The target is a protein from Bacillota containing a HicB-like antitoxin domain. Its binding site spans a helical face, several strands and the adjoining loops, mixing nonpolar patches with many acidic side chains.

Target sequence: MKKDCYVYPAIFTYEDDGISVEFPDLPGCLTCADTTEEAIKMAKEALGLHLYGIEEENETLPVASNIRDLSLEKNQIPILIDIEF

Starting antibody Fv: VH: EVQLVQSGAEVKKPGASVKVSCKASGYTFTKYDIHWVRQAPGQGLEWIGGISLSAGFPKYRQKFQGRVTMTADTSTSTVYMELSSLRSEDTAVYYCARLAKRGGYRKFMLALDVWGQGTLVTVSS VL: DVQVTQSPSSLSASVGDRVTITCRSSQSLLTVQGNNFLSWYLHKPGKAPQLLIYEASSRESGVPDRFSGSGSGTDFTLTISSLQPEDFATYYCMQGMFVPFTFGQGTKVEIK

Co-folded model of the target and the binder:
């Protein structure tokens, strides 16, 4: 059986006060957490909600960027985030 | 002291192209996105597109796809918007604006906090 | 595209009046963190737009405290508690959660 799986790269920015998560292909898809484990969980929830909102408007989902093409600062780590509908 | 300074007014004929510049100063240029918004006479504000300077990916409103190109020159801290195949309905004031991402942990600021002075583009026969 | 609808399209009021402008989004603007990516702008002829309120209710630095924002999800309000002569302008809300970013139609506030 096929599963519908969507994968987008996220940028995790590590600061003194926590971790911020943004998706370069989805500018309004933002979250944060205190630990990397929590940040991954929050990133999946944010992505799921955001993609649901796009589909509710009958909009085409953006094409995911290649993680290797991202321009990153020293305090940033790229992580692929997946969701299934 | 954060400023966005745009190039001067342009008069164009239908079918031509226009390239508007937006020079940033007073902040770390590559940490913020630059977006473009226009206002035609008697109309409201219309978002055209934006460019992420950290990731370098432009996003455009669908109606402008294929006619608009947004680029950046990090050596001069300048963003450009080029609009081609101009028509009379493209007559508008064009603004660049900085998209603020966050002001701190759990305080997301996804809003256009600093605006350029505007560039009037007039398209007439 | 997420539709953002302002009401009213225009109003006339006297100095000192309380003014309320509403903004409704076709999609929820509430994030998993509990933030709302709805912002309010003031625009005067010949000037660049000015950010007043971000994240539905946070006042931008330098904005007088007579301006306040409220609401969550799909329904948002900008309130001017005591209208001043310099508040004559057109006001816009913008959703910044989904691309394309979209503005309300604008509300023109005229001083009687």
């Amino acid at each position: 059986m096929k599963k519908d799986c969507y994968v987008y790269p996220a940028i995790f920015t590590y600061e003194d006060d926590g971790i911020s998560v943004e998706f370069p292909d989805l500018p309004g898809c933002l979250t944060c957490a205190d630990t990397t484990e929590e940040a991954i969980k929050m990133a999946k929830e944010a992505l799921g909600l955001h993609l649901y909102g796009i589909e509710e408007e009958n909009e085409t989902l953006p094409v995911a960027s290649n993680i290797r093409d991202l321009s990153l600062e020293k305090n940033q780590i790229p992580i692929l985030i997946d969701i299934e509908f | 002291e954060v400023q966005l300074v745009q190039s001067g007014a342009e008069v164009k004929k239908p079918g031509a192209s226009v390239k508007v510049s937006c020079k940033a100063s007073g902040y770390t240029f590559t940490k913020y996105d630059i977006h473009w918004v226009r206002q035609a006479p008697g109309q409201g504000l219309e978002w055209i597109g934006g460019i992420s300077l950290s990731a370098g990916f432009p996003k455009y409103r669908q109606k402008f796809q294929g006619r608009v190109t947004m680029t950046a020159d990090t050596s001069t801290s300048t963003v450009y918007m080029e609009l081609s195949s101009l028509r009379s309905e493209d007559t508008a004031v064009y603004y660049c604006a900085r998209l603020a991402k966050r002001g701190g942990y759990r305080k997301f600021m996804l809003a256009l906090d600093v605006w350029g002075q505007g560039t009037l583009v007039t398209v007439s026969s | 595209d997420v539709q953002v609808t302002q009401s009213p399209s225009s109003l006339s009021a006297s100095v000192g009046d309380r003014v309320t402008i509403t903004c409704r989004s076709s999609q929820s603007l509430l994030t998993v963190q509990g933030n709302n990516f709805l912002s309010w702008y003031l625009h005067k002829p010949g000037k660049a737009p000015q950010l007043l309120i971000y994240e539905a209710s946070s006042r931008e630095s330098g904005v007088p405290d007579r301006f306040s924002g409220s609401g969550s999800g799909t329904d948002f309000t900008l309130t001017i508690s005591s209208l001043q002569p310099e508040d004559f302008a057109t006001y816009y809300c913008m959703q910044g959660m989904f691309v394309p970013f979209t503005f309300g139609q604008g509300t023109k506030v005229e001083i009687k």

All structures and outcomes here come from computation, not from an assay. Numbering runs sequentially along each chain. Binder residues are marked VH or VL, and unmarked residues belong to the target. Each variant is built on the working design, the best so far, and compared with it.

Does VH Y105R, in CDR-H3, compromise binding?

Result: No, predicted binding is intact. The tyrosine lies against D17, G18, C32 and A33 and hydrogen-bonds to D34. Arginine keeps only D34, forming a salt bridge that neighboring VH R106 loses. The starting design stays.

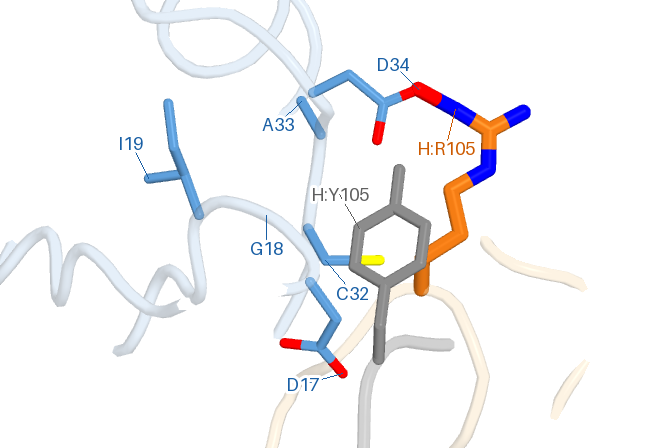
VH Y105R near D17, C32 and D34, with the old side chain gray, the new one orange and target residues blue. These views use one predicted model apiece and draw its polar contacts as dashes; the text goes by what most predictions agree on, which may be fewer bonds.

True or false: VH Y105F strengthens binding?

Result: False; modelled binding is essentially unchanged. Phenylalanine lacks the hydroxyl for bonding to D34 and touches only D17, which suggests that the tyrosine's wider contacts are dispensable here.

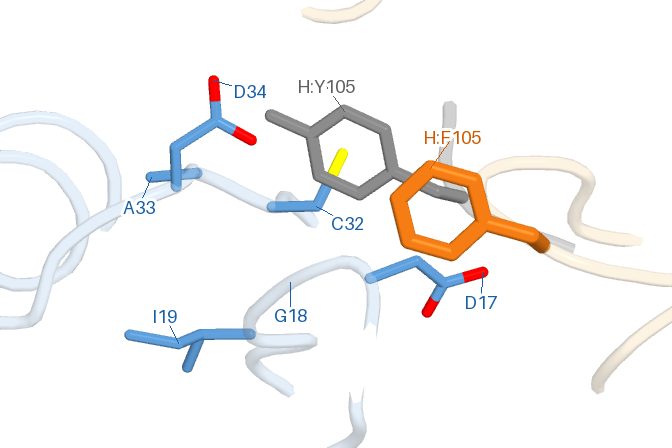
VH Y105F beside D17, G18 and D34.

How does affinity change with VL F98N, in CDR-L3?

Result: Predicted affinity falls. The phenylalanine covers H50, G53 and I54 on the helical face, whereas asparagine offers a hydrogen bond to H50. That bond probably cannot repay the lost nonpolar cover.

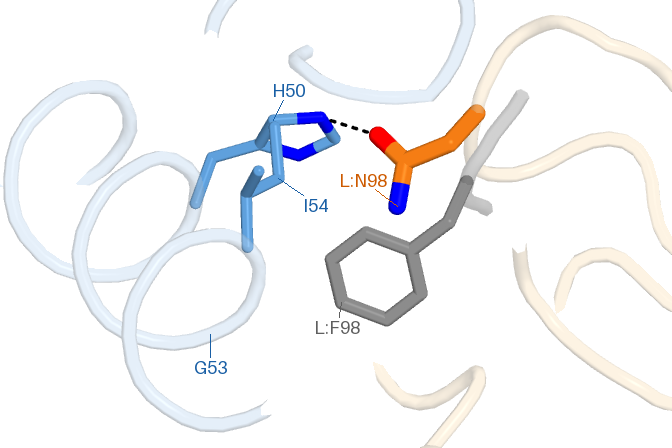
VL F98N with H50, G53 and I54.

Does VL Q33Y, in CDR-L1, retain, exceed or fall short of the working design's binding?

Result: It is predicted to retain it. The glutamine hydrogen-bonds to T31 and the backbone of C32. Tyrosine instead rests on L30 and T31, apparently an even trade, and is not adopted.

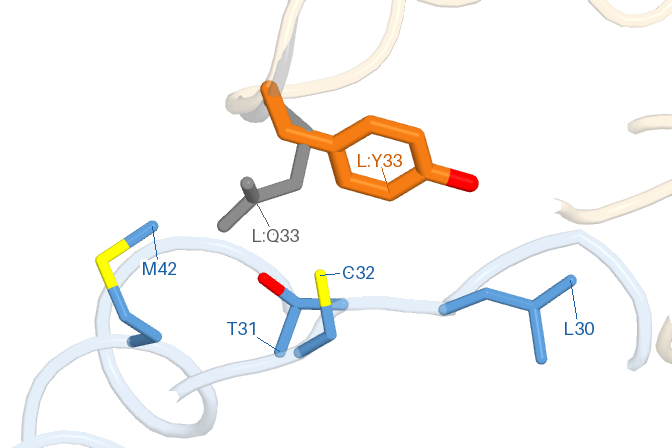
VL Q33Y alongside L30, T31 and C32.

How does VL V32T compare with the working design?

Result: Their computed affinities match closely. This CDR-L1 valine nestles against helical E45, A46 and L49. Threonine, similar in size but more polar, only grazes them, at little apparent cost.

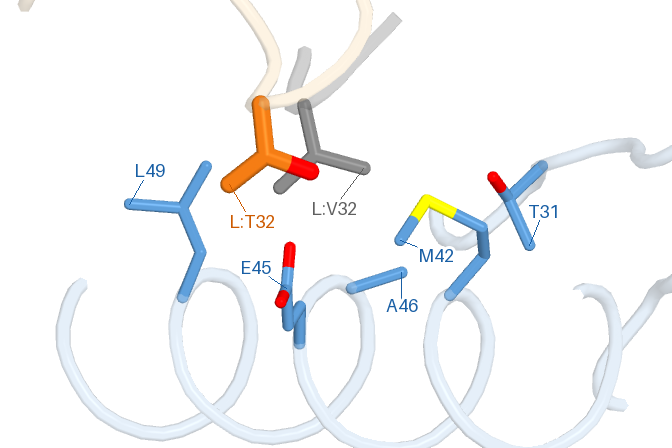
VL V32T near E45, A46 and L49.

Does VL M97N, in CDR-L3, leave binding better or worse?

Result: Neither; predicted binding is about equal. The methionine's backbone hydrogen-bonds to that of G28. Asparagine loses this bond and merely brushes G28 and H50, so methionine seems to contribute little.

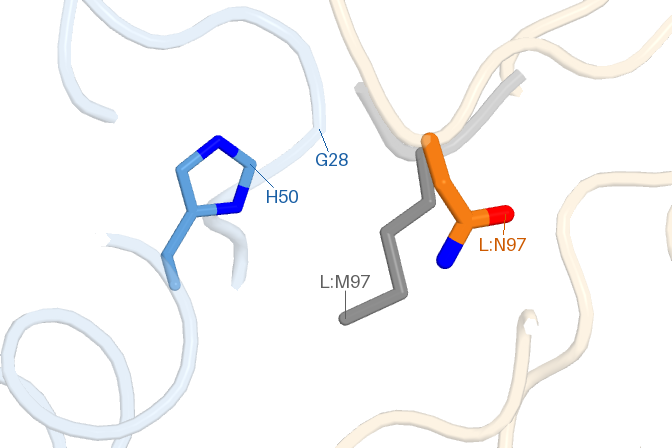
VL M97N with G28 and H50.

Does VL M97Y compromise binding?

Result: It doesn't; it strengthens predicted binding. The backbone bond gives way to packing against G28 and H50. A broad aromatic ring plausibly fills space that neither methionine nor asparagine uses well. This variant becomes the working design.

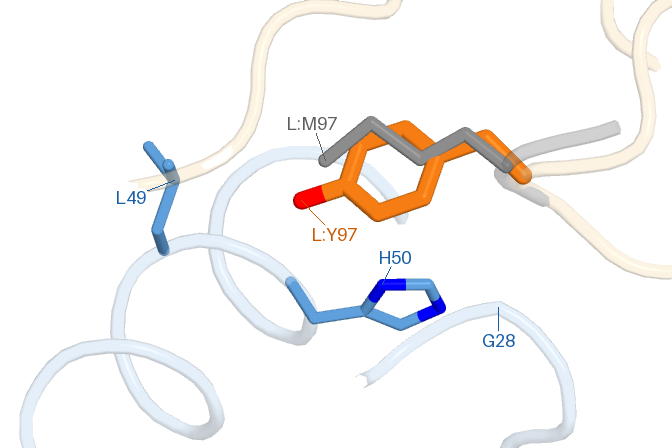
VL M97Y with G28, L49 and H50.

True or false: VL Q33R strengthens binding?

Result: False; modelled binding weakens. Arginine touches T31, C32 and M42 but gives up the glutamine's hydrogen bonds. Tyrosine loses those without penalty, so the positive charge is the likelier problem.

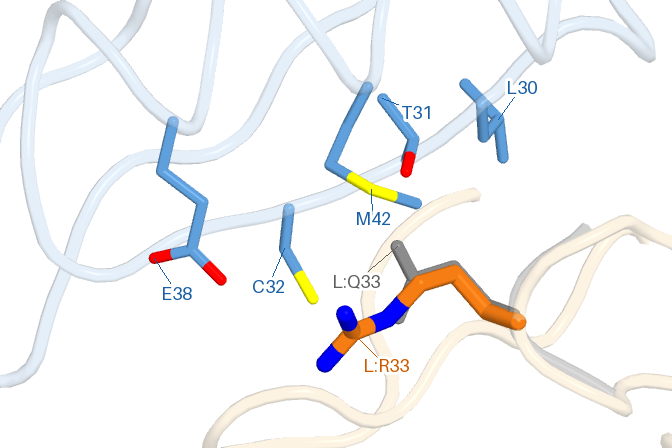
VL Q33R near T31, C32 and M42.

How does affinity change with VH G103L/VL F98I?

Result: Predicted affinity rises, and both swaps join the working design. VH 103, in CDR-H3, has no stable target contact before or after. At VL 98, isoleucine loses H50 but, unlike asparagine, preserves nonpolar contact with G53 and I54. Elsewhere, VH Y105 gains C32 and A33, and VH L110 gains P27, while VH R106 loses its salt bridge. CDR-H3 may be settling differently, but neither swap can be credited alone.

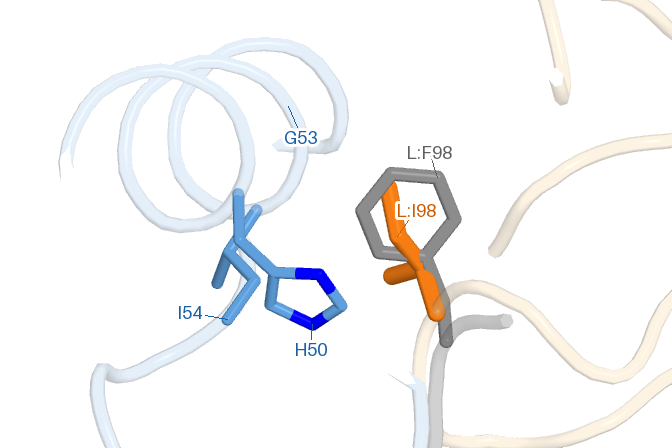
VL F98I with H50, G53 and I54.

Does VH Y105R/L110F retain, exceed or fall short of the working design's binding?

Result: It is predicted to fall short. Arginine again trades broad packing for a salt bridge to D34, while phenylalanine meets the same P27, G28 and L30 as leucine. Nearby, VH R102 and VH R106 lose their packing on S20 and C32, respectively. Since VH Y105R alone is neutral in the starting design, the cost could lie in the larger ring, the pairing or the changed background.

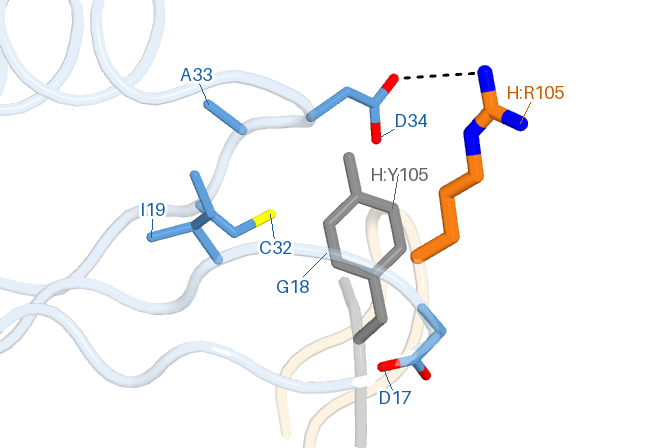
VH Y105R beside C32, A33 and D34.

How does VL P100R, in CDR-L3, compare with the working design?

Result: Its computed affinity falls far short. Proline hardly reaches E59, whereas arginine forms a salt bridge with it. However, VH contacts with S71, D25 and P27 disappear, and VL D1 sits near the like-charged E57. The rigid proline may hold a loop shape on which the wider fit depends.

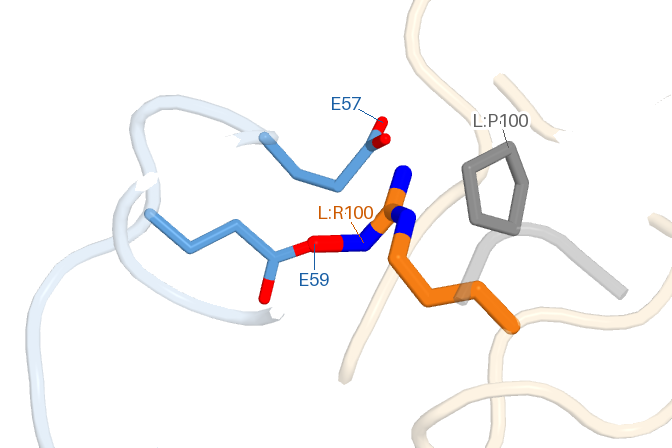
VL P100R near E57 and E59, with the old binder laid onto the new pose.

Does VH R102S/VL V32S leave binding better or worse?

Result: Neither; expected binding is about equal. The CDR-H3 serine gives up arginine's contact with S20. The CDR-L1 serine only skims A46 and L49, where valine packs against both, plus M42 and E45. The contacts do not explain why so little changes, and neither swap is kept.

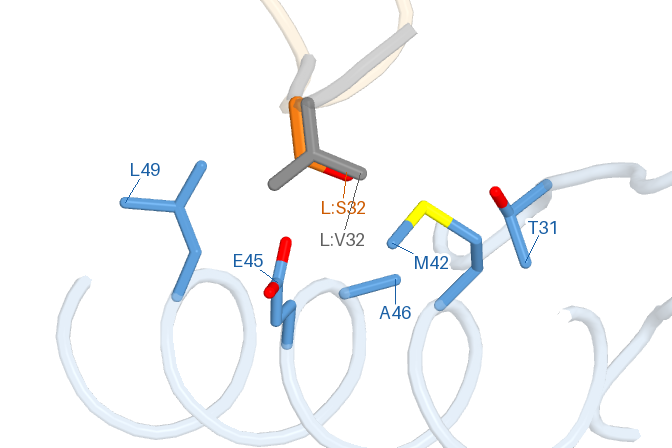
VL V32S with M42, E45, A46 and L49.

Does VH S54R, in CDR-H2, compromise binding?

Result: No, predicted binding is intact. The backbone hydrogen bond to S71 survives, and arginine adds a salt bridge to E22. The cost of shedding water may cancel that attraction. Serine stays.

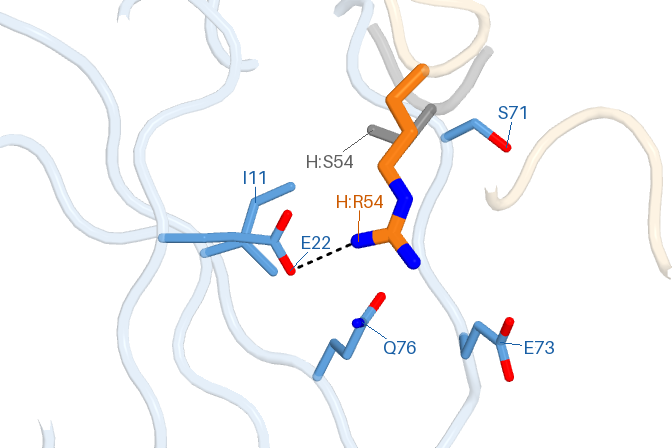
VH S54R near E22 and S71.

True or false: VH G56N strengthens binding?

Result: False; modelled binding is essentially unchanged. Neither residue at this CDR-H2 position holds a target contact. CDR-H3 gains polar links to A33 and D34, without evident benefit.

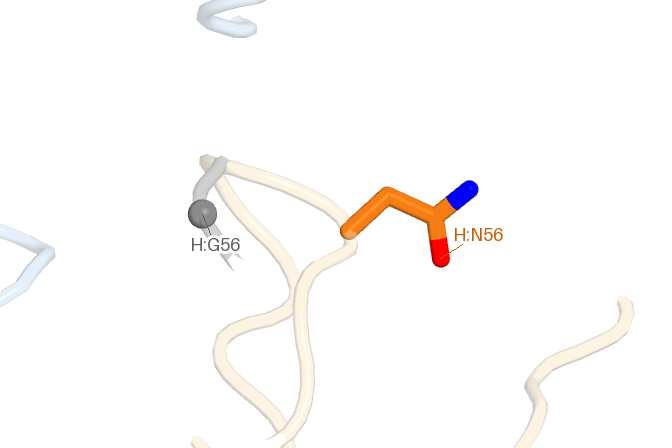
VH G56N, with the old binder laid onto the new pose and no target residue close enough to draw.

How does affinity change with VH S52V, also in CDR-H2?

Result: Predicted affinity holds steady. Valine settles against P24, which serine scarcely reaches, but VH L110 and VL F101 lose P27, and VL F37 loses L30. Gains and losses may balance, and the working design stands.

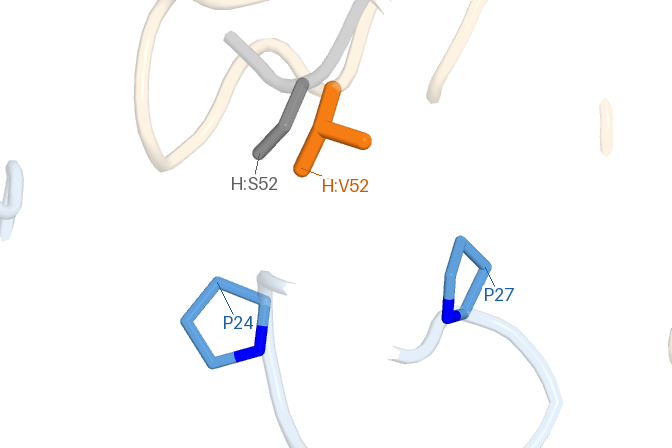
VH S52V with P24 and P27.

Does VL Q33D retain, exceed or fall short of the working design's binding?

Result: It is predicted to exceed it, and the swap is kept. Aspartate preserves the hydrogen bond to T31 but lets go of C32. Meanwhile, VH K101 gains L30 and VH R106 regains its salt bridge to D34. With tyrosine tolerated and arginine worse, negative charge may help here, perhaps by steadying the binder's own basic CDR-H3.

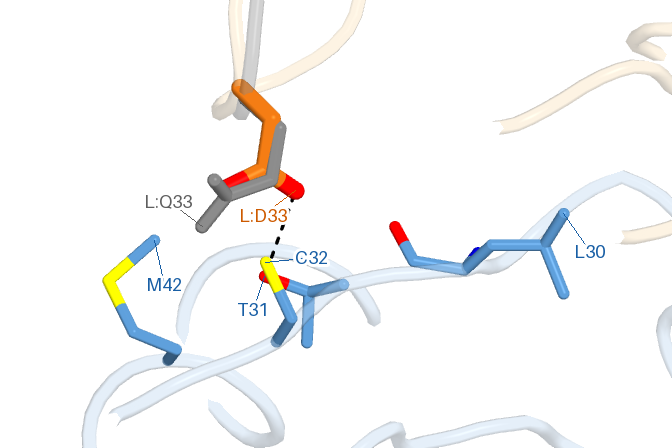
VL Q33D alongside L30, T31 and C32.

The best design overall carries VH G103L and VL Q33D/M97Y/F98I. It is predicted to bind far better than the start, and its interface is modelled with confidence.

Final sequence: VH: EVQLVQSGAEVKKPGASVKVSCKASGYTFTKYDIHWVRQAPGQGLEWIGGISLSAGFPKYRQKFQGRVTMTADTSTSTVYMELSSLRSEDTAVYYCARLAKRLGYRKFMLALDVWGQGTLVTVSS VL: DVQVTQSPSSLSASVGDRVTITCRSSQSLLTVDGNNFLSWYLHKPGKAPQLLIYEASSRESGVPDRFSGSGSGTDFTLTISSLQPEDFATYYCMQGYIVPFTFGQGTKVEIK

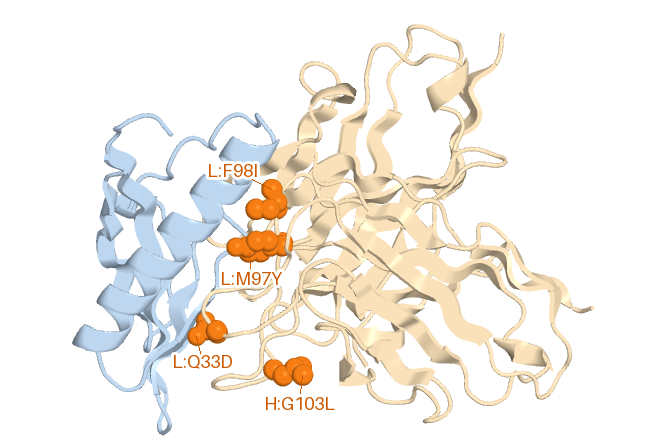
The final complex, with the target pale blue, the binder pale orange and side chains that differ from the start as orange spheres.

The predictions favor a binder that covers G28, H50, G53 and I54 with CDR-L3, using an aromatic at VL 97, a nonpolar side chain at VL 98 and proline at VL 100. Beside T31, they prefer a short, acidic hydrogen-bond acceptor at VL 33. In CDR-H3, nonpolar VH F108 and VH L110 cover much of the stretch from P27 to C32, while basic VH K101, VH R102 and VH R106 pair with E22, E15 and D34. Leucine at VH 103 is supported only together with isoleucine at VL 98.

VL 32, VH 105 and the tested CDR-H2 positions tolerate the single swaps tried. The predictions disfavor asparagine at VL 98, the VH Y105R/L110F pair, and arginine at VL 33 or especially VL 100. Although the site is acidic, no variant that introduces an arginine improves predicted binding, even when it makes a salt bridge.